Interviewer: The target is a Sigma-70 family RNA polymerase sigma factor from Phycisphaerae.

Target sequence: MEFERFSSEVDLRRRRDSDFVDRLIRRADWLQGQDRELVLAMFDRSMSAAAISRMTGIPARQIRKRLRQLVTRLNDPRVAYVVAHHNSWNPTMKAIGQELFVHGRTMREVCQDLGLSLHCVRKNRDAIEAMALAQQHRARPSRTWRRTERGGA

Starting minibinder sequence: MTPEELEEEVLFLINLSKSVLKEVKNDPDIDKDAVKELKDMSKKLDKAYKNVDSSEEGYEELRKMLKELAKLYKKLMKEIKKNKKKK

Computed backbone of the complex, before any changes:
Amino acid sequence: MEFERFSSEVDLRRRRDSDFVDRLIRRADWLQGQDRELVLAMFDRSMSAAAISRMTGIPARQIRKRLRQLVTRLNDPRVAYVVAHHNSWNPTMKAIGQELFVHGRTMREVCQDLGLSLHCVRKNRDAIEAMALAQQHRARPSRTWRRTERGGA
Amino acid sequence: MTPEELEEEVLFLINLSKSVLKEVKNDPDIDKDAVKELKDMSKKLDKAYKNVDSSEEGYEELRKMLKELAKLYKKLMKEIKKNKKKK
């Protein structure tokens, strides 16, 4: 089963899996620019990496690598959390959440593009991650989450 | 290349071009002539595709236009990449 070891993180051949594909196509709207079009080309239009490479000038290996990164991001619960809640946040947290999680920018790029200190960006990132983790725990039923938590704790 | 494959490639490159044009709309460091060339060719291809009949000659013309749009797209993307490296 060499293919499963090659693609254990993300399997681009799953583009024939209709539930998987439908979810990626819907979530492609979270992405912008080239990233959105790459996901749609691969999963909605079934274009080969070779065809995309020919038109864009990007080596096919880099296109496959980028697509794996994008699929991983679109399935990341932190990203879904930001998409669902960012409009209720102050403008700074909204911008940081969108650039870091949804668009996959580095901390350095976010600092530069938004004119913010590393400390500010890190603080907001950590807050968003904590909120996303807390929501993730509430969405997974467990014995610790029944009727009322243990005596008001 | 089947007509379906051509349609897919046309749609992809038109959408990719629109995305890049939005990204550089107000960027003073990007050659405005390159932006205009891509914009004009993208519109021309979009119009030609919507009006194509099923003739071999029509599809051959669309393929030629697709290759030209890809060339213009690659040219603009190389400029954008160079400008980002200067930051």

Designer: Every structure and every effect on binding discussed here is computed, not measured.

Interviewer: What is the net effect on binding of Glu9→Leu in the binder's first helix?

Designer: A predicted net loss. Glu9 forms a salt bridge with the target's Arg54 and lies against Met55. Leucine keeps Met55 and reaches the target's Met47 and Ala51, but it cannot pair with arginine. The extra nonpolar contact apparently does not make up for losing a polar group here.

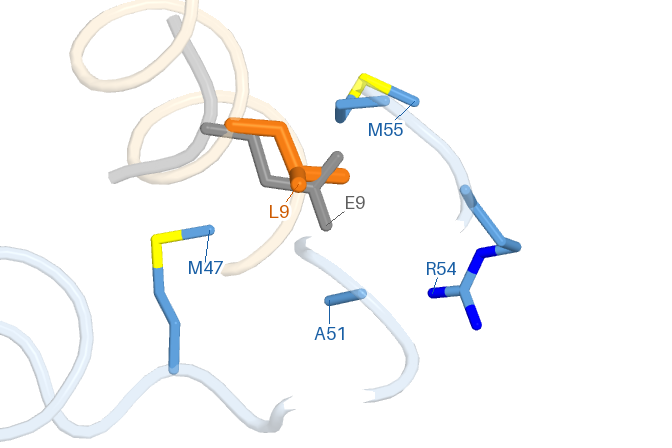
Glu9→Leu beside Met47, Ala51, Arg54 and Met55, with the old side chain gray, the new one orange and target residues blue. Throughout, dashed lines are the polar contacts of just the one model drawn; a bond that most other predictions lack is treated as absent in the text.

Interviewer: Claim: Asn15→Arg, in the same helix, binds better than the parent sequence. Agree or disagree?

Designer: Disagree; it is predicted to be about equal. Both residues rest against the target's Glu37. Arginine forms no salt bridge there and brings its positive charge near the target's Arg45, which may cancel any attraction.

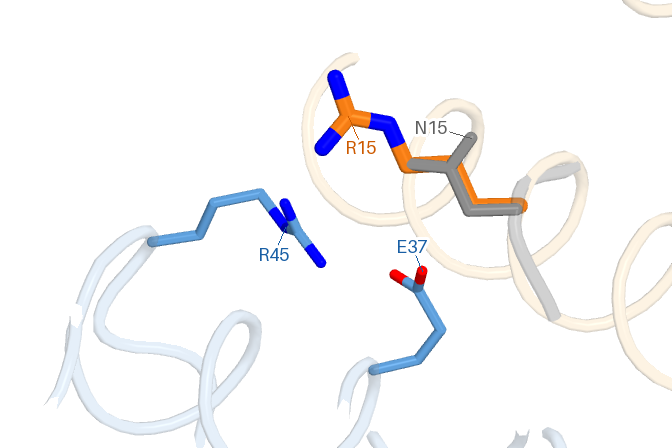
Asn15→Arg with the target's Glu37 and Arg45.

Interviewer: Give me a call on Glu9→Ile: keep, cut or indifferent?

Designer: Cut; predicted binding worsens. Isoleucine touches the target's Met47 and Met55 but gives up the Arg54 salt bridge. Met55 also gains the binder's Leu66 as a neighbor and loses Phe12. As with leucine, a purely nonpolar side chain seems a poor match for this spot.

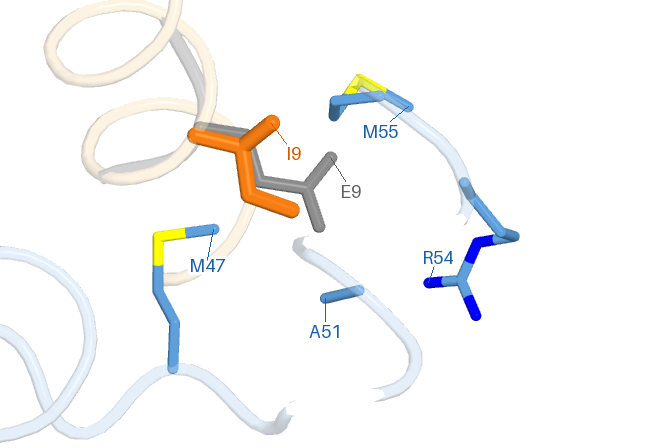
Glu9→Ile with the target's Met47, Ala51, Arg54 and Met55.

Interviewer: How would Glu9→Gln change the interaction?

Designer: It likely wouldn't, according to the prediction. Glutamine also loses the salt bridge and touches the target's Met47 and Met55, so that bridge cannot be essential. I infer that position 9 prefers a long, polar side chain, charged or not. The parent sequence keeps Glu9.

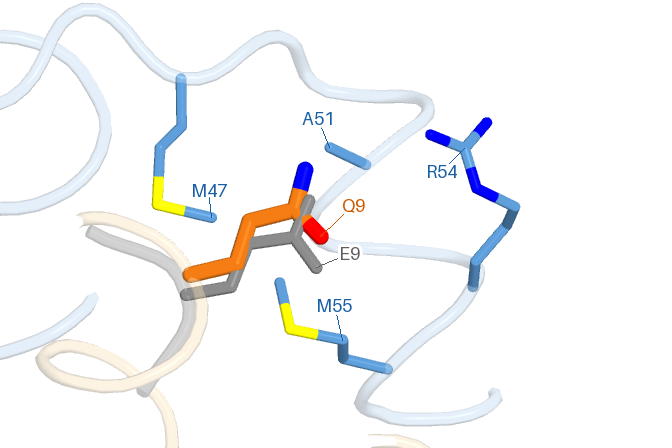
Glu9→Gln with the target's Met47, Ala51, Arg54 and Met55.

Interviewer: Does Glu8→Asn bind more or less avidly than the parent sequence?

Designer: More avidly, in the model. Glu8, in the first helix, simply leans on the target's Arg45. The shorter asparagine keeps that contact and adds a hydrogen bond to the Arg45 backbone, which plausibly explains the gain. Asn8 is carried forward in the parent sequence.

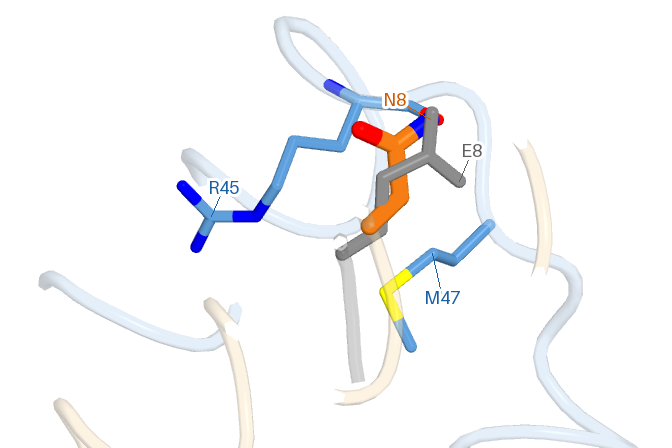
Glu8→Asn with the target's Arg45 and Met47.

Interviewer: What is the net effect of Lys74→Ser, in the binder's third helix?

Designer: A computed loss in binding. Lys74 hydrogen-bonds to the backbone of the target's Arg54 and lies along Met55, Thr56 and Gly57, where a helix ends in a loop. Serine offers only a hydrogen bond to the Thr56 backbone and is probably too small to cover that surface.

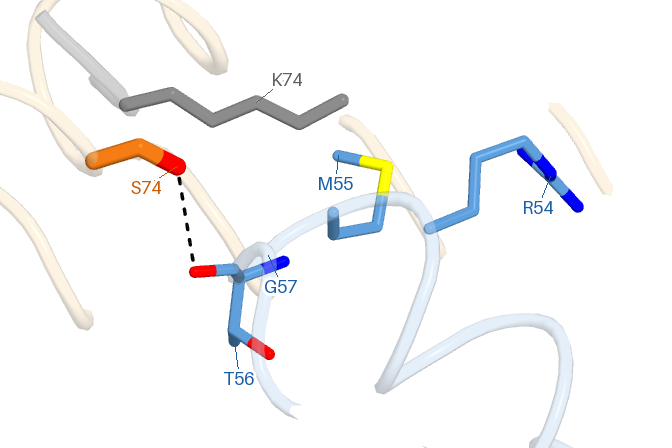
Lys74→Ser with the target's Arg54, Met55, Thr56 and Gly57.

Interviewer: Suppose I claim that Asn15→Ile improves on the parent sequence. Do you agree?

Designer: I disagree; it is predicted to bind far worse. Isoleucine still touches the target's Glu37, while the binder's Ser19 loses contact with Gly33. That hardly explains so large a drop. A branched, nonpolar side chain may sit badly beside the charged glutamate.

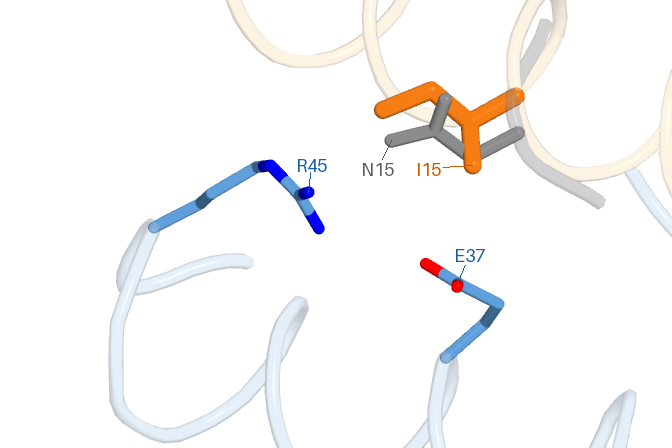
Asn15→Ile with the target's Glu37 and Arg45.

Interviewer: Keep, cut or indifferent on Leu11→Tyr, in the first helix?

Designer: Indifferent; predicted binding is flat. Tyrosine rests on the target's Arg45 as leucine does. The binder's Asn8 picks up a hydrogen bond to Arg45 and a contact with Met47, without evident benefit, so Leu11 stays.

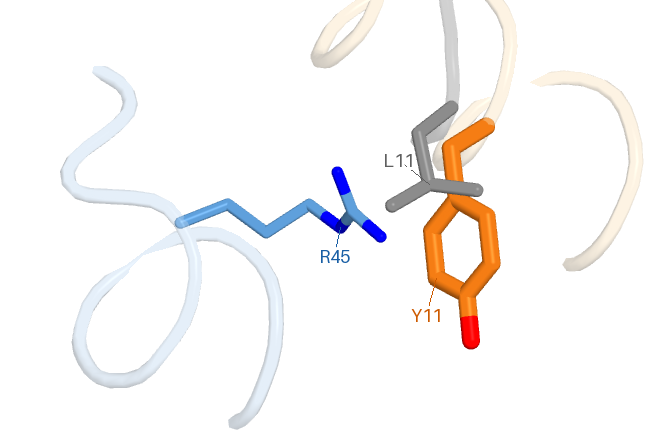
Leu11→Tyr with the target's Arg45.

Interviewer: What would Asn15→Gln do to the interaction?

Designer: Little or nothing is expected to change. The longer amide still lies against the target's Glu37 and preserves the polar character of the position. The binder's Leu13 loses its touch on Met55, at no apparent cost.

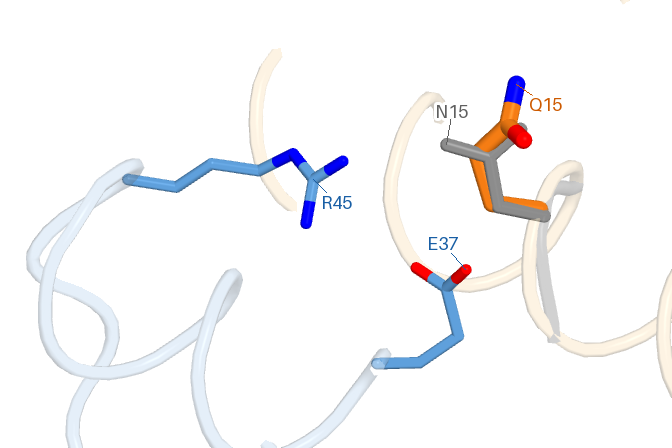
Asn15→Gln with the target's Glu37 and Arg45.

Interviewer: Is binding tighter or looser with Phe12→Glu?

Designer: Looser, by prediction. Phe12, in the first helix, sits in a largely nonpolar patch formed by the target's Glu37, Ala41, Met47, Ile52, Met55 and Thr56. With glutamate, the binder adopts a different pose, where Glu12 pairs with the target's Arg16, touches Phe20 and comes close to the like-charged Asp17. The original patch probably cannot accommodate a charge in place of the ring.

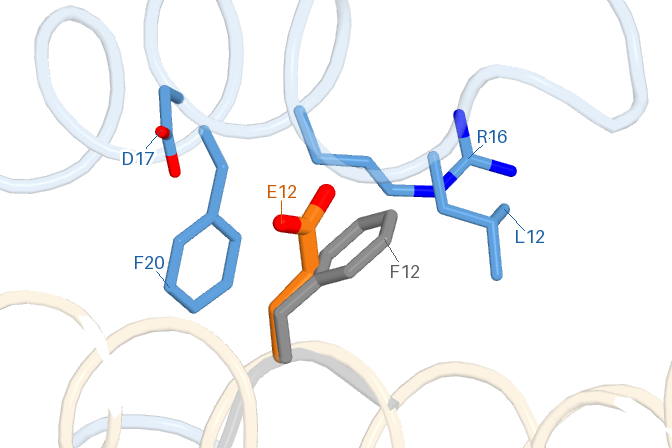
Phe12→Glu with the target's Leu12, Arg16, Asp17 and Phe20, the old binder laid onto the new pose.

Interviewer: And the net effect of Phe12→Met?

Designer: A net loss in modelled binding. Methionine retains the target's Ala41, Met47 and Ile52 but no longer reaches Glu37, Met55 or Thr56. The binder's Ala70 also loses Met55, though Asn8 gains Met47. Being nonpolar seems insufficient here; the breadth of the ring appears to matter.

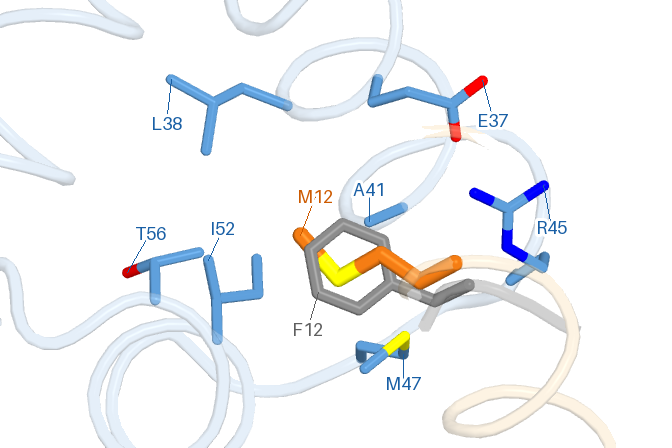
Phe12→Met with the target's Glu37, Leu38, Ala41, Arg45, Met47, Ile52 and Thr56.

Interviewer: Claim: Lys74→Glu is a better binder than the parent sequence. Agree or disagree?

Designer: Disagree; the prediction is far worse. Glutamate only grazes the target's Thr56 and Gly57, and lysine's contact with Met55 and hydrogen bond to Arg54 are gone. Backbone carbonyls at the end of a helix tend to favor positive charge, so a negative group may be especially unwelcome.

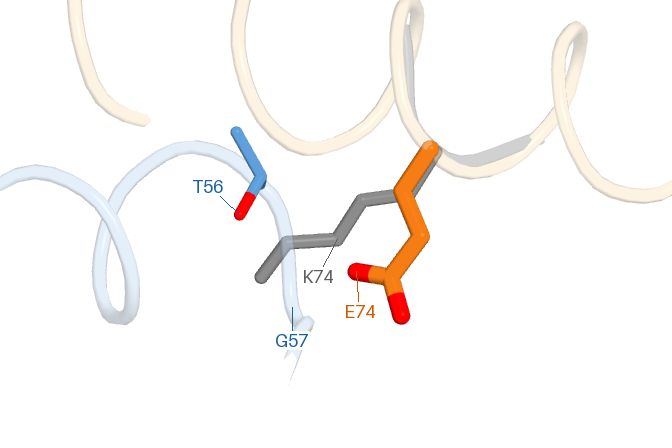
Lys74→Glu with the target's Thr56 and Gly57, the old binder laid onto the new pose.

Interviewer: What is your call on Asn15→His?

Designer: Indifferent; computed binding is about level. Histidine takes over the contact with the target's Glu37. Elsewhere, the binder's Tyr73 gains a hydrogen bond to Gln34 while Leu11 loses Arg45. Position 15 seems to accept varied polar side chains without rewarding them.

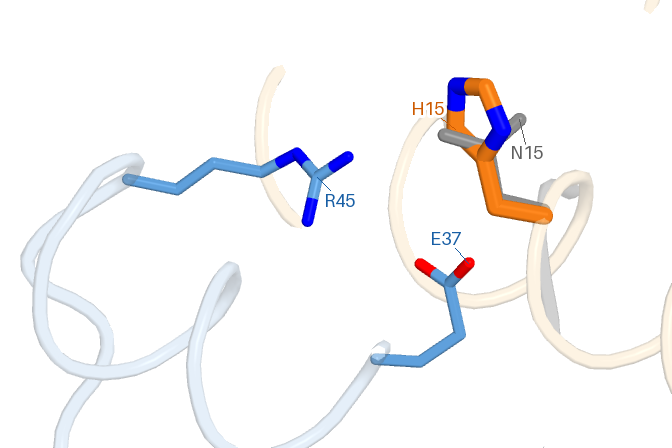
Asn15→His with the target's Glu37 and Arg45.

Interviewer: How would Leu11→Phe affect the interaction?

Designer: The model leaves its strength about the same. Phenylalanine lies on the target's Arg45, as leucine and tyrosine do. New contacts from the binder's Asn8 to Met47 and Val20 to Gln34 bring no clear gain. Leucine probably already supplies what this arginine needs.

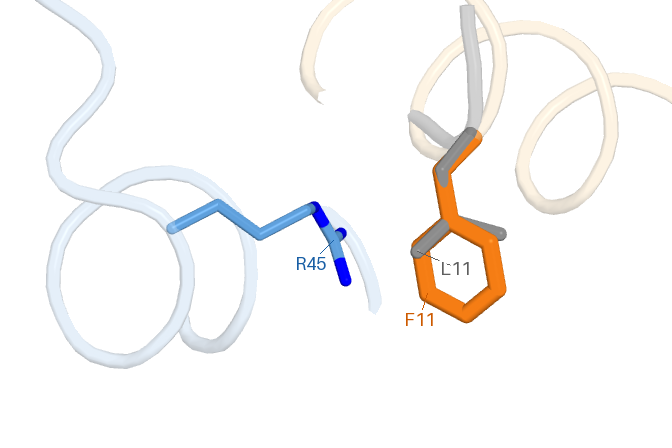
Leu11→Phe with the target's Arg45.

Interviewer: Does Ser19→Asn, further along the first helix, bind more or less avidly?

Designer: About equally, as predicted. Serine touches the target's Gly33, and asparagine adds a hydrogen bond to that residue's backbone. A bond at the rim of an interface competes with water, which may be why it earns so little.

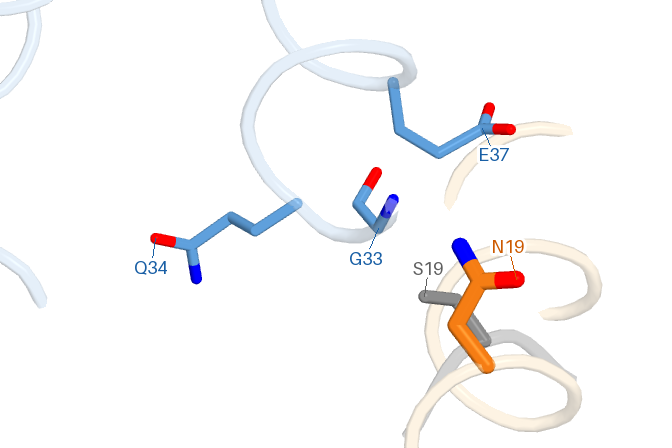
Ser19→Asn with the target's Gly33, Gln34 and Glu37.

Interviewer: What is the net effect of Leu16→Phe?

Designer: A predicted net gain. Leu16, one helical turn from Phe12, touches the target's Gln34 and Glu37. Phenylalanine keeps both, extends to Leu38 and Thr56, and hydrogen-bonds to Gln34 through its backbone. The binder's Phe12 also reaches Leu38, and Tyr73 gains a hydrogen bond to Gln34. The ring seems to fill space that leucine leaves open. Phe16 joins Asn8 in the parent sequence.

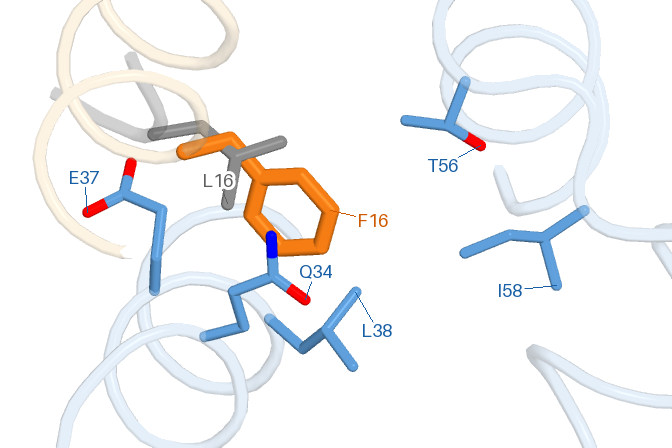
Leu16→Phe with the target's Gln34, Glu37, Leu38, Thr56 and Ile58.

Interviewer: Claim: Lys74→Ile binds better than this parent sequence. Do you agree?

Designer: I disagree; they are predicted to be about equal. Isoleucine gives up the target's Met55 and the Arg54 backbone hydrogen bond, and rests on Thr56 and Gly57. The binder's Phe16 also loses Glu37, and Ser19 loses Gly33. Given the serine and glutamate designs, I infer that nonpolar bulk against this helix end can stand in for lysine. Lys74 stays.

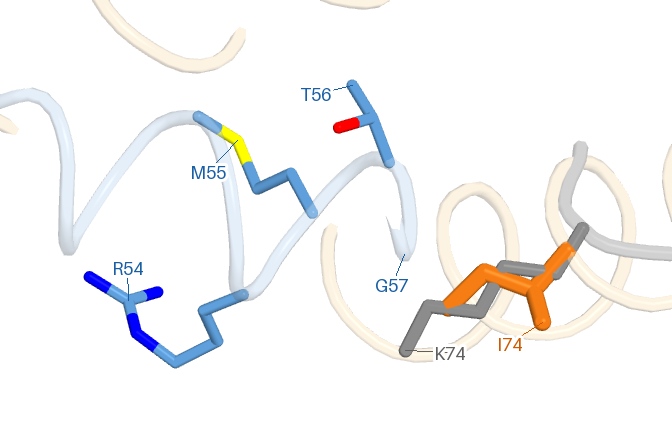
Lys74→Ile with the target's Arg54, Met55, Thr56 and Gly57.

Interviewer: Which design is best overall?

Designer: Glu8→Asn/Leu16→Phe, which is predicted to bind far better than the starting design, with a confidently modelled interface.

Final sequence: MTPEELENEVLFLINFSKSVLKEVKNDPDIDKDAVKELKDMSKKLDKAYKNVDSSEEGYEELRKMLKELAKLYKKLMKEIKKNKKKK

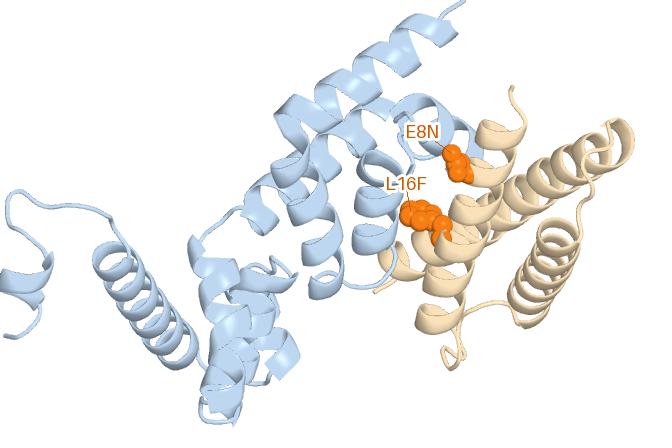
The whole final complex, with the target pale blue, the binder pale orange and the side chains that differ from the start as orange spheres.

Interviewer: What does this target want from a binder?

Designer: The predictions favor phenylalanines at binder positions 12 and 16, together covering the target's Leu38, Ala41, Met47, Ile52, Met55 and Thr56. From the third helix, Leu66 and Ala70 meet Met55 and Tyr73 hydrogen-bonds to Gln34, though those binder positions are untested.

Around that core, they favor asparagine at 8 beside the target's Arg45, glutamate or glutamine at 9, a polar residue at 15, and lysine or isoleucine at 74. Position 11 accepts leucine or an aromatic ring, and 19 accepts serine or asparagine. They disfavor leucine or isoleucine at 9, methionine or glutamate at 12, serine at 74 and, most strongly, isoleucine at 15 and glutamate at 74.